# Designing a minibinder against YafK

A tryptophan presents its broad ring from a strand of the murein L,D-transpeptidase YafK of Novosphingobium chloroacetimidivorans, our target. The site also includes several loops and a helix bearing an arginine. Every structure and binding change here comes from a computational model judging predicted interfaces, with nothing measured.

Target sequence: MRRFTPIVLLIVAGCSSAPLPPRPAPSSIAHAPRPALRADFLRVRKAARTLEVWSGRQLLLTVADIQLGPEPHGAKRFEGDGRTPEGRYRIDWRNPRSAYHLSLHVSYPTAAQVAAARAVGRSAGGLIMIHGQPNASPERIAGDWTDGCIAVSNREIETLWRLVPDGAEIEIVP

Starting binder, 63 residues: MLTEAEVYYEGYQLFNKFMKENQGIFTKESRKKLEKFIKENKETFEKFKKYFKGVFEKVKKGI

Modelled complex:
Amino acid sequence: MRRFTPIVLLIVAGCSSAPLPPRPAPSSIAHAPRPALRADFLRVRKAARTLEVWSGRQLLLTVADIQLGPEPHGAKRFEGDGRTPEGRYRIDWRNPRSAYHLSLHVSYPTAAQVAAARAVGRSAGGLIMIHGQPNASPERIAGDWTDGCIAVSNREIETLWRLVPDGAEIEIVP
Amino acid sequence: MLTEAEVYYEGYQLFNKFMKENQGIFTKESRKKLEKFIKENKETFEKFKKYFKGVFEKVKKGI
Repeated sequence: MRRFTPIVLLIVAGCSSAPLPPRPAPSSIAHAPRPALRADFLRVRKAARTLEVWSGRQLLLTVADIQLGPEPHGAKRFEGDGRTPEGRYRIDWRNPRSAYHLSLHVSYPTAAQVAAARAVGRSAGGLIMIHGQPNASPERIAGDWTDGCIAVSNREIETLWRLVPDGAEIEIVP
Repeated sequence: MLTEAEVYYEGYQLFNKFMKENQGIFTKESRKKLEKFIKENKETFEKFKKYFKGVFEKVKKGI
């Protein structure tokens, strides 16, 4: 006796409440050591009067109300121009016995800046520091008084001293 | 042969190396080391004597 059973096409639309697949695990770095909480980069914003402290992509600190040279506009070009440098440098040495509490040296001038100044018979200057307040008067001096250095409070330079190793990059922008 | 600007820059880099090696500290001992260092690099520092005199005065004051 005949009967073919027709194959009933049951396409079940898989809709619904099925659990989502788990996310892929992070790749092979699950046991990587955490980065040290040391800065590798500083950004000074001259117009904003801020100094940012970074470790990789993490902002560790923003120092507000930093003090500059008395000529706040334009990059330093010459010794005695009262300007704070702009550009990219390094923190290359430091003085724990500064007349300004503590100081970190910025590697201004570059070879190109020296060459530009010498082309017109001038000195590019140097000795641009990030430092605290004068030891004789540790209270914050008003205004932009530094002749081109970057001044902060004594507490703030102590914080920078701990966070910022020699070799850190610094960018100084308008 | 170095240009005038290159001699100036090299003098400033020698100074920065000295300050790094002495932790930026200016003492009686570091003054003697600095005087020796200036003598050993006399041609460089004499060429830009006015500038480097100003630099060394700032160091003595404890920059």

The binder's first helix runs from target Arg118 to Trp93, while its third helix and tail rest against target Leu127. Each mutant is made from, and compared with, the best design so far, called the reference.

1. Binder Lys20, in the first helix, lies against target Trp93. Does K20T undermine what the reference already does well? Prediction: yes, severely. Thr20 hydrogen-bonds to the backbone of target Asp92, the binder shifts, and its Glu4 loses a salt bridge to target Arg118. Threonine is probably too short to cover the ring as lysine does.

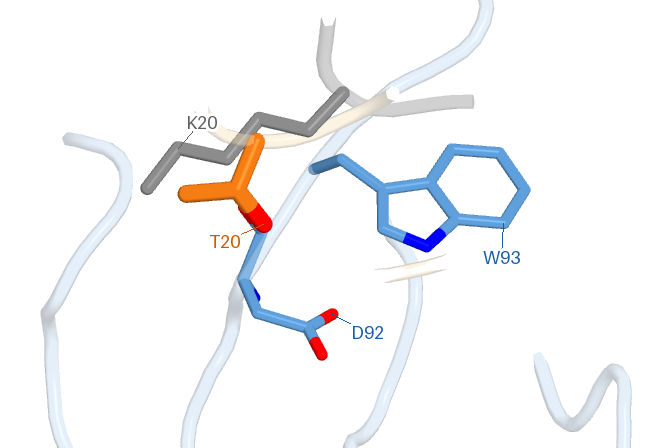
K20T beside target Asp92 and Trp93, with the old side chain gray, the new one orange and target residues blue. Dashes in these pictures mark polar contacts in a single prediction; a bond that most other predictions lack is treated as absent in the text.

2. Binder Tyr9, also in the first helix, covers target Thr110, Ala111 and Val114. Does Y9K weaken or strengthen the modelled grip? Prediction: it weakens it greatly. No reliable bound arrangement emerges. A flexible, charged side chain is presumably a poor replacement for a ring on this largely nonpolar patch.

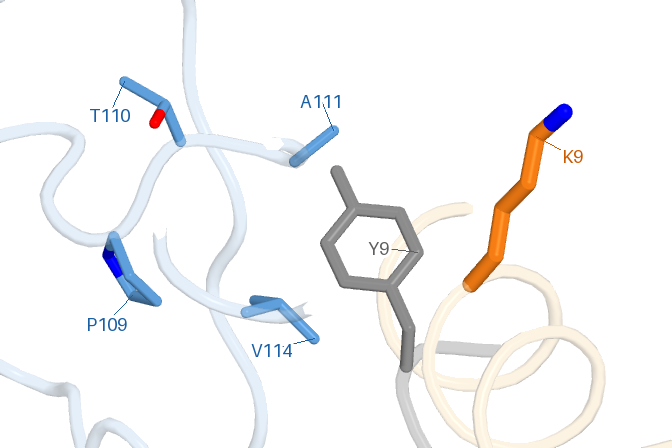
Y9K with target Pro109, Thr110, Ala111 and Val114.

3. Binder Tyr9 sits on that patch, and Asn16, two turns along, touches and hydrogen-bonds to target Trp93. How does Y9W+N16S fare against the reference? Prediction: far worse. The binder moves, Trp9 trades target Val114 for Pro109, and Ser16 only grazes target Trp93 and His105. The larger ring may fit poorly, but neither substitution is tested alone.

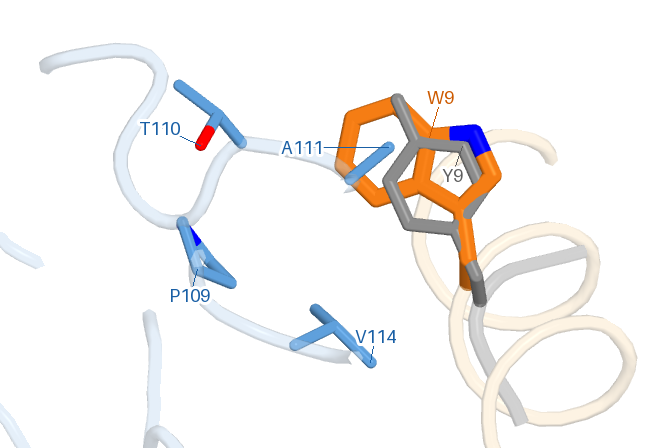
Y9W with target Pro109, Thr110, Ala111 and Val114, the old binder overlaid on the new pose.

4. Binder Tyr51, in the third helix, brushes target Glu79 and Ser123. If we introduce Y51E, does predicted binding go down? Prediction: no, it goes up. Glu51 forms a salt bridge with target Arg118, rests against Ser123 and bonds to that serine through its own backbone. Binder Tyr8 gains a hydrogen bond to the target's Ala124 backbone. Replacing a loosely engaged ring with a complementary charge probably explains the gain. Y51E is carried forward into the reference.

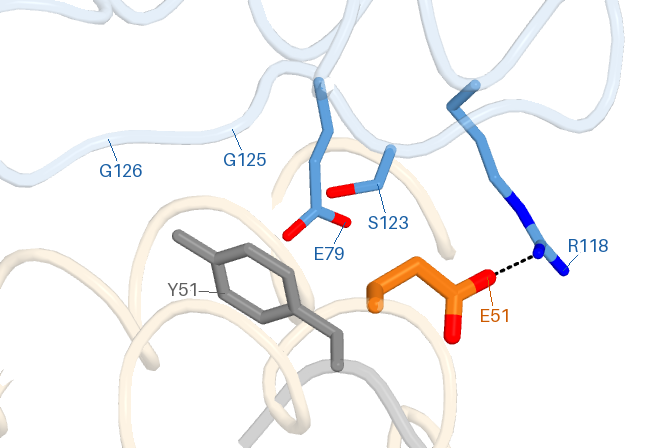
Y51E with target Glu79, Arg118, Ser123, Gly125 and Gly126.

5. Binder Ala5, in the first helix, nestles against target Ala115, and the binder's loop residue Ile25 skims target Arg97. Does A5D+I25K improve computed binding, or is it a liability? Prediction: a serious liability. In a shifted pose, Asp5 pairs with target Arg118, binder Glu51 loses that partner, and Lys25 finds no lasting contact. The new salt bridge may come at the expense of a better arrangement.

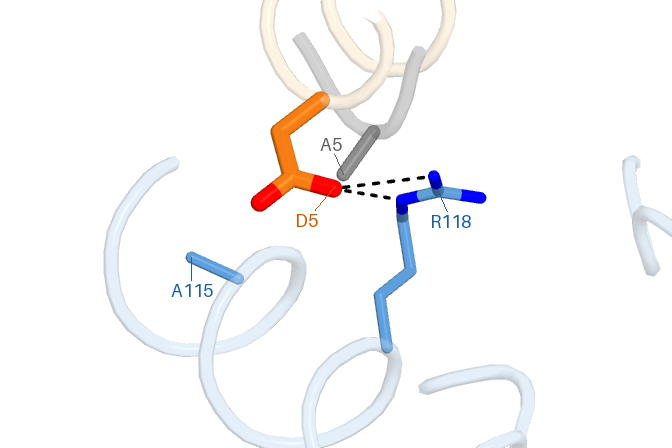
A5D with target Ala115 and Arg118, the old binder overlaid on the new pose.

6. Binder Lys42, in the second helix, has no consistent contact with the target. Does K42G undermine the reference? Prediction: yes, it does. Gly42 is equally detached, yet binder Glu4 loses its salt bridge and Tyr8 its bond to target Ala124. Glycine may loosen the helix and so disturb the interface indirectly.

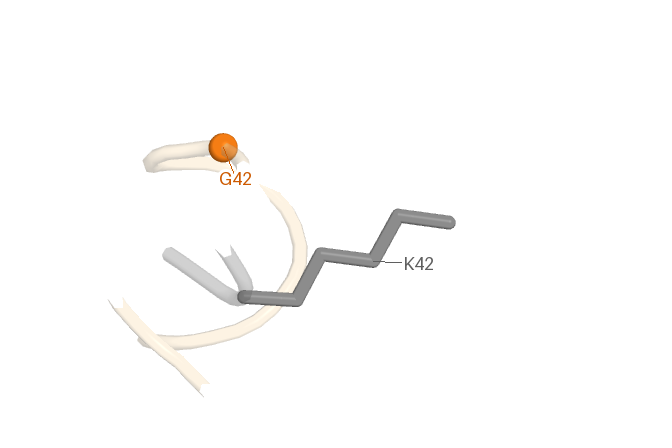
K42G, the old binder overlaid on the new pose, with no target residue near enough to draw.

7. Binder Ala5 meets target Ala115, while Gly62 in the binder's tail bonds backbone to backbone with target Ala99. Does A5D+G62K weaken or strengthen the expected grip? Prediction: it weakens it sharply. The model cannot place the binder with confidence. Both positions may need small residues, though this pair cannot separate their effects.

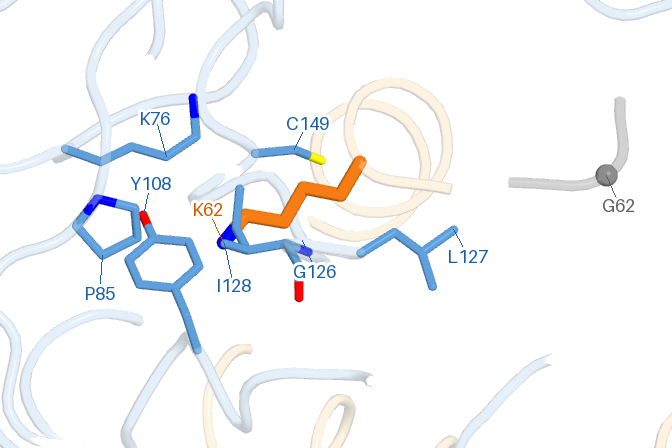
G62K, the mutant overlaid on the earlier pose, with target residues including Tyr108, Gly126, Leu127 and Ile128.

8. In the binder's loop, Gln23 lightly touches target Trp93, Arg94 and Asp166, and Ile25 skims target Arg97. How does Q23N+I25K fare? Prediction: worse than the reference. Asn23 grazes target Arg94 and Pro96, and Lys25 holds nothing steadily. Binder Gly24 gains a backbone bond to target Arg94, but binder Tyr12 leaves target Val114 and Gly125, perhaps a poor exchange.

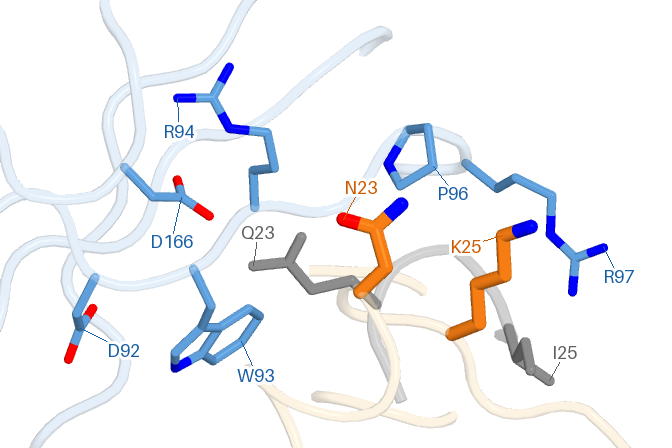
Q23N+I25K with target Asp92, Trp93, Arg94, Pro96, Arg97 and Asp166.

9. Return to binder Gly62 and its backbone bond to target Ala99. With G62K alone, does predicted binding go down? Prediction: yes, steeply. Again there is no dependable pose, so this substitution suffices to cause the damage. Glycine may allow a backbone shape or a close approach that lysine cannot manage.

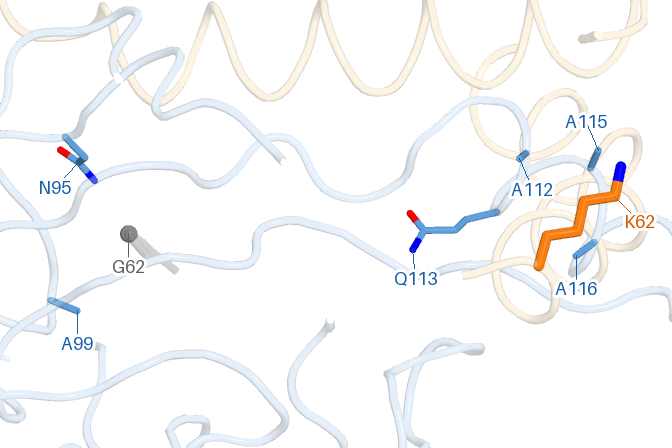
G62K, the mutant overlaid on the earlier pose, with target residues including Asn95, Ala99 and Ala115.

10. Binder Gln23 lies loosely by target Trp93, Arg94 and Asp166, and binder Gly62 holds target Ala99. Does Q23N+G62K improve modelled binding, or is it a liability? Prediction: a major liability. The binder's placement remains uncertain, which G62K alone could explain.

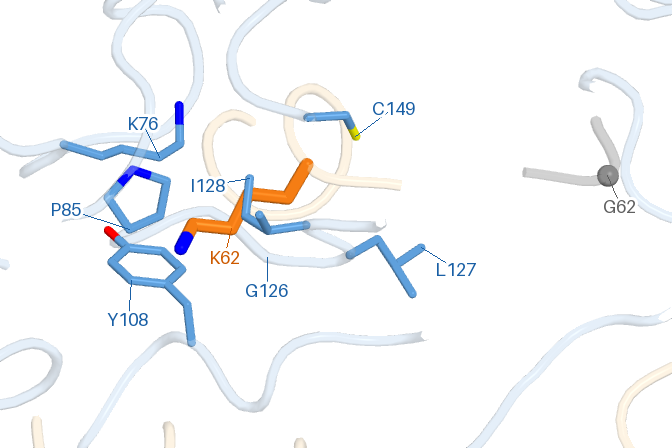
G62K, the mutant overlaid on the earlier pose, with target residues including Tyr108, Leu127 and Cys149.

11. Binder Gln23 makes only those glancing contacts. Does Q23N by itself undermine the reference? Prediction: yes, it sets it back. Asn23 brushes target Arg94, Asn95 and Pro96, while binder Tyr8, Glu51 and Lys58 lose hydrogen bonds to target Ala124, Ser123 and Gly126, respectively. Those losses may matter, but the local contacts do not explain them.

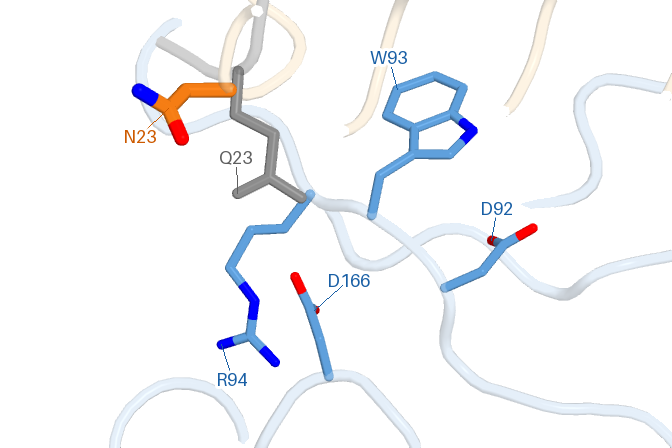
Q23N with target Asp92, Trp93, Arg94 and Asp166.

12. Binder Glu4, early in the first helix, pairs with target Arg118, and binder Ile25 just reaches target Arg97. Does E4H+I25V weaken or strengthen the computed grip? Prediction: it weakens it greatly. Val25 settles against target Pro96, but His4 has no stable partner. The missing salt bridge is a plausible cause, although neither substitution is isolated.

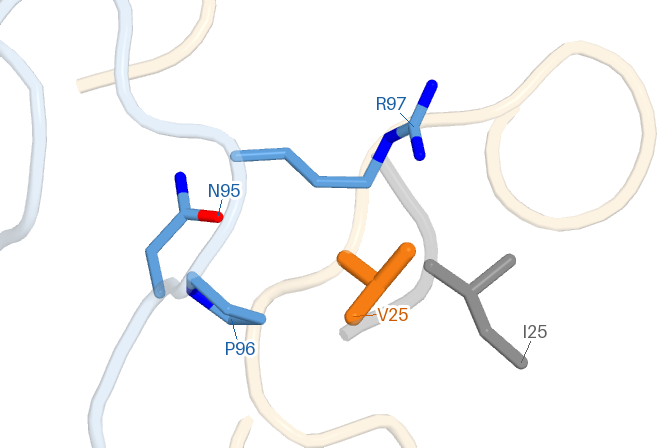
I25V with target Asn95, Pro96 and Arg97.

13. Binder Ile38, in the second helix, makes no sustained contact with the target. How does I38L fare against the reference? Prediction: about equally. Leu38 also stays off the interface, and a similar hydrophobic side chain probably preserves the fold. The reference keeps Ile38.

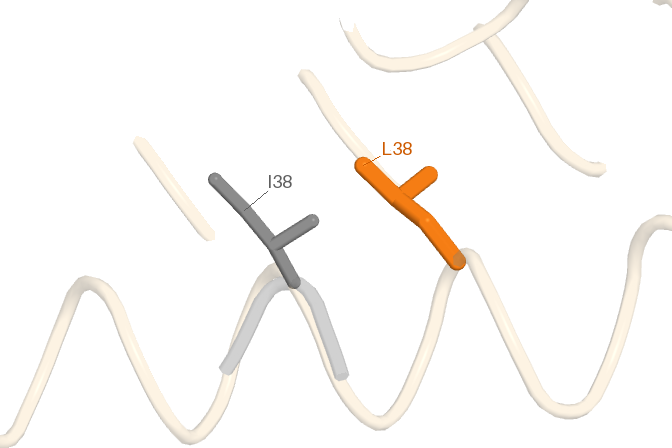
I38L, the old binder overlaid on the new pose, with no target residue near enough to draw.

14. Binder Ala5 puts its methyl group against target Ala115. If we introduce A5D alone, does predicted binding go down? Prediction: yes, a long way. Asp5 leans on target Arg118 and forms a salt bridge with it, but binder Tyr8 and Glu51 lose hydrogen bonds. The close nonpolar fit seems worth more here than another charge pair.

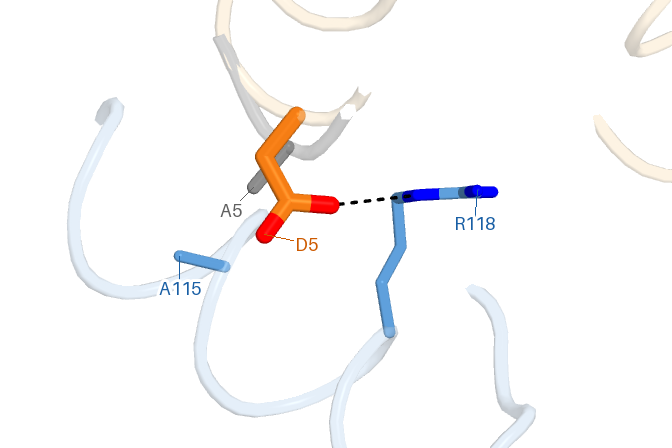
A5D with target Ala115 and Arg118.

15. Binder Lys20 lies on target Trp93, which binder Gln23 also brushes. Does K20E+Q23E improve expected binding, or is it a liability? Prediction: a liability. The pose changes, Glu20 scarcely reaches target Asp92 and Trp93, and Glu23 disengages. As with K20T, lost packing on the tryptophan may contribute, and Asp92 might also repel the new acid.

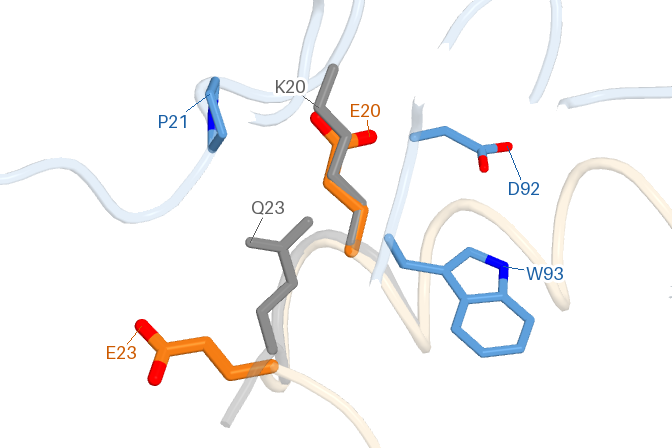
K20E+Q23E with target Pro21, Asp92 and Trp93, the old binder overlaid on the new pose.

16. Binder Asn16 hydrogen-bonds to target Trp93, and the binder's loop residue Phe26 rests on target Asn95. Does N16I+F26H undermine what the reference does well? Prediction: no, it builds on it. Ile16 only skims target Asp92, Trp93, His105 and Leu127, while His26 lies against target Arg97. Binder Tyr12 gains a bond to the target's Leu127 backbone, and binder Gln23 settles on target Pro96, although binder Tyr8 lets go of target Arg118 and Ala124. Better seating of the loop and first helix may be responsible, but neither substitution can take sole credit. Both join Y51E in the reference.

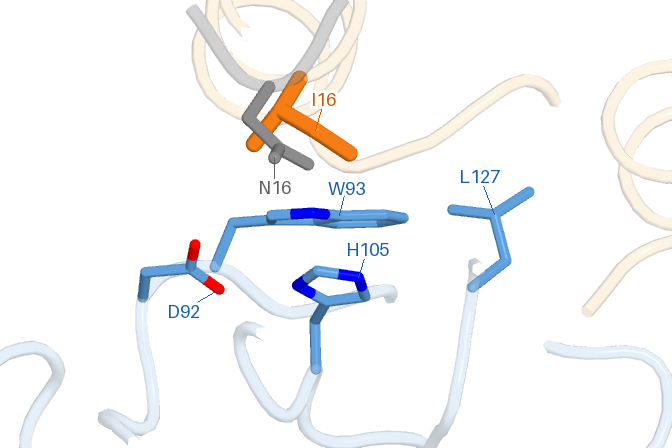
N16I with target Asp92, Trp93, His105 and Leu127.

17. Binder His26 now meets target Arg97, and binder Glu51 holds target Arg118 and Ser123. Does H26F+E51Y, restoring both starting residues, weaken or strengthen the modelled grip? Prediction: it weakens it greatly. The binder shifts, and Phe26 meets target Val8 and Ile11. Tyr51 touches target Arg118 and Ser123 and bonds to the Gly121 backbone, but cannot form a salt bridge. That loss fits the result for Y51E, though H26F may share the blame.

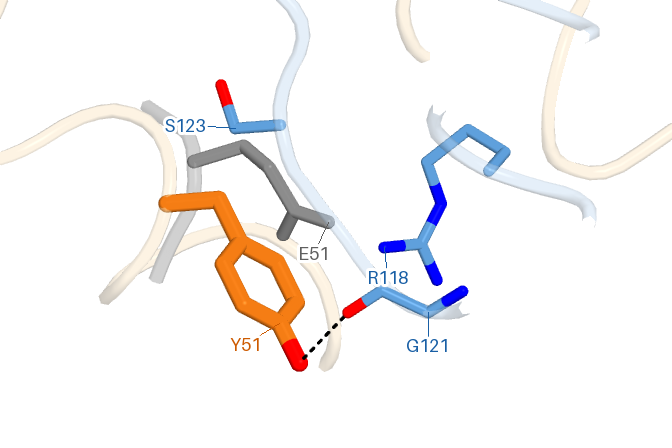
E51Y with target Arg118, Gly121 and Ser123, the old binder overlaid on the new pose.

18. Binder Tyr12, in the first helix, rests on target Pro109 and bonds to the Leu127 backbone. Binder Lys58, in the third, rests on target Leu127 and bonds to the Gly126 backbone. How does Y12F+K58Q fare? Prediction: far worse. Phe12 and Gln58 keep the packing but lose both hydrogen bonds, and binder Phe15 leaves Leu127. These bonds probably help position the binder, though their separate worth is unknown.

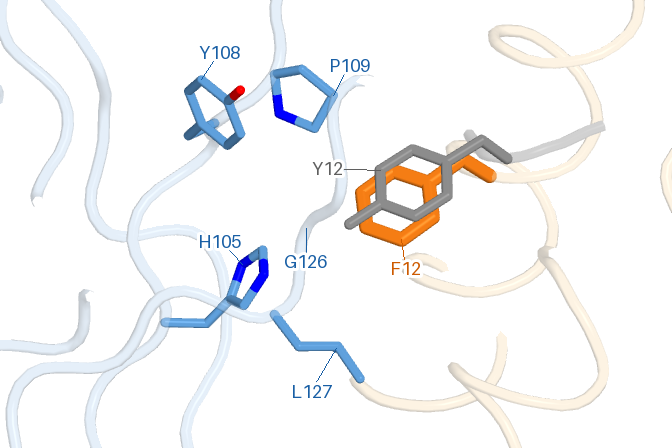
Y12F with target His105, Tyr108, Pro109, Gly126 and Leu127.

The best design overall carries N16I+F26H+Y51E. It is predicted to bind far better than the start, with a confidently modelled interface.

Final binder: MLTEAEVYYEGYQLFIKFMKENQGIHTKESRKKLEKFIKENKETFEKFKKEFKGVFEKVKKGI

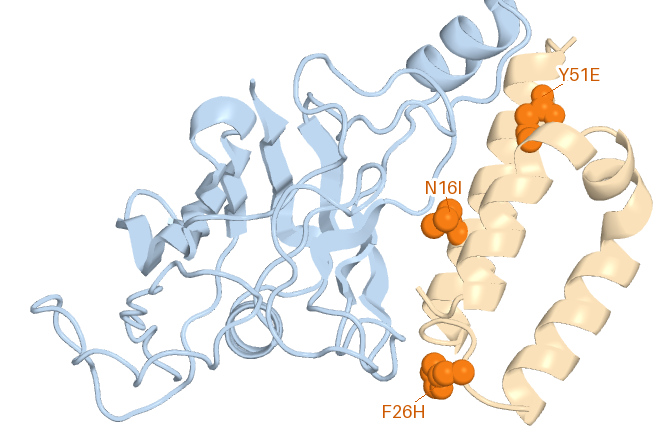
The final complex, with the target pale blue, the binder pale orange and side chains that differ from the start as orange spheres.

So what does this target want? Along its helix, the predictions favor glutamates at binder positions 4 and 51 to pair with target Arg118, a small alanine at 5 against target Ala115, and tyrosine at 9 over target Thr110, Ala111 and Val114.

Around target Gly126 and Leu127, they favor side chains that both pack and donate hydrogen bonds to the backbone, as binder Tyr12 and Lys58 do, with nonpolar support from binder Phe15, Val55 and Ile63. Target Trp93 is covered by the long side chains of binder Met19 and Lys20. Nearby, the binder does best with Gln23 retained and with Ile16 and His26 together, and its tail does best with glycine at 62.

The predictions disfavor aspartate at binder position 5, lysine at 9 or 62, shorter side chains at 20 or 23, and glycine at 42 in the supporting helix. They favor a new salt bridge when the surrounding fit survives it.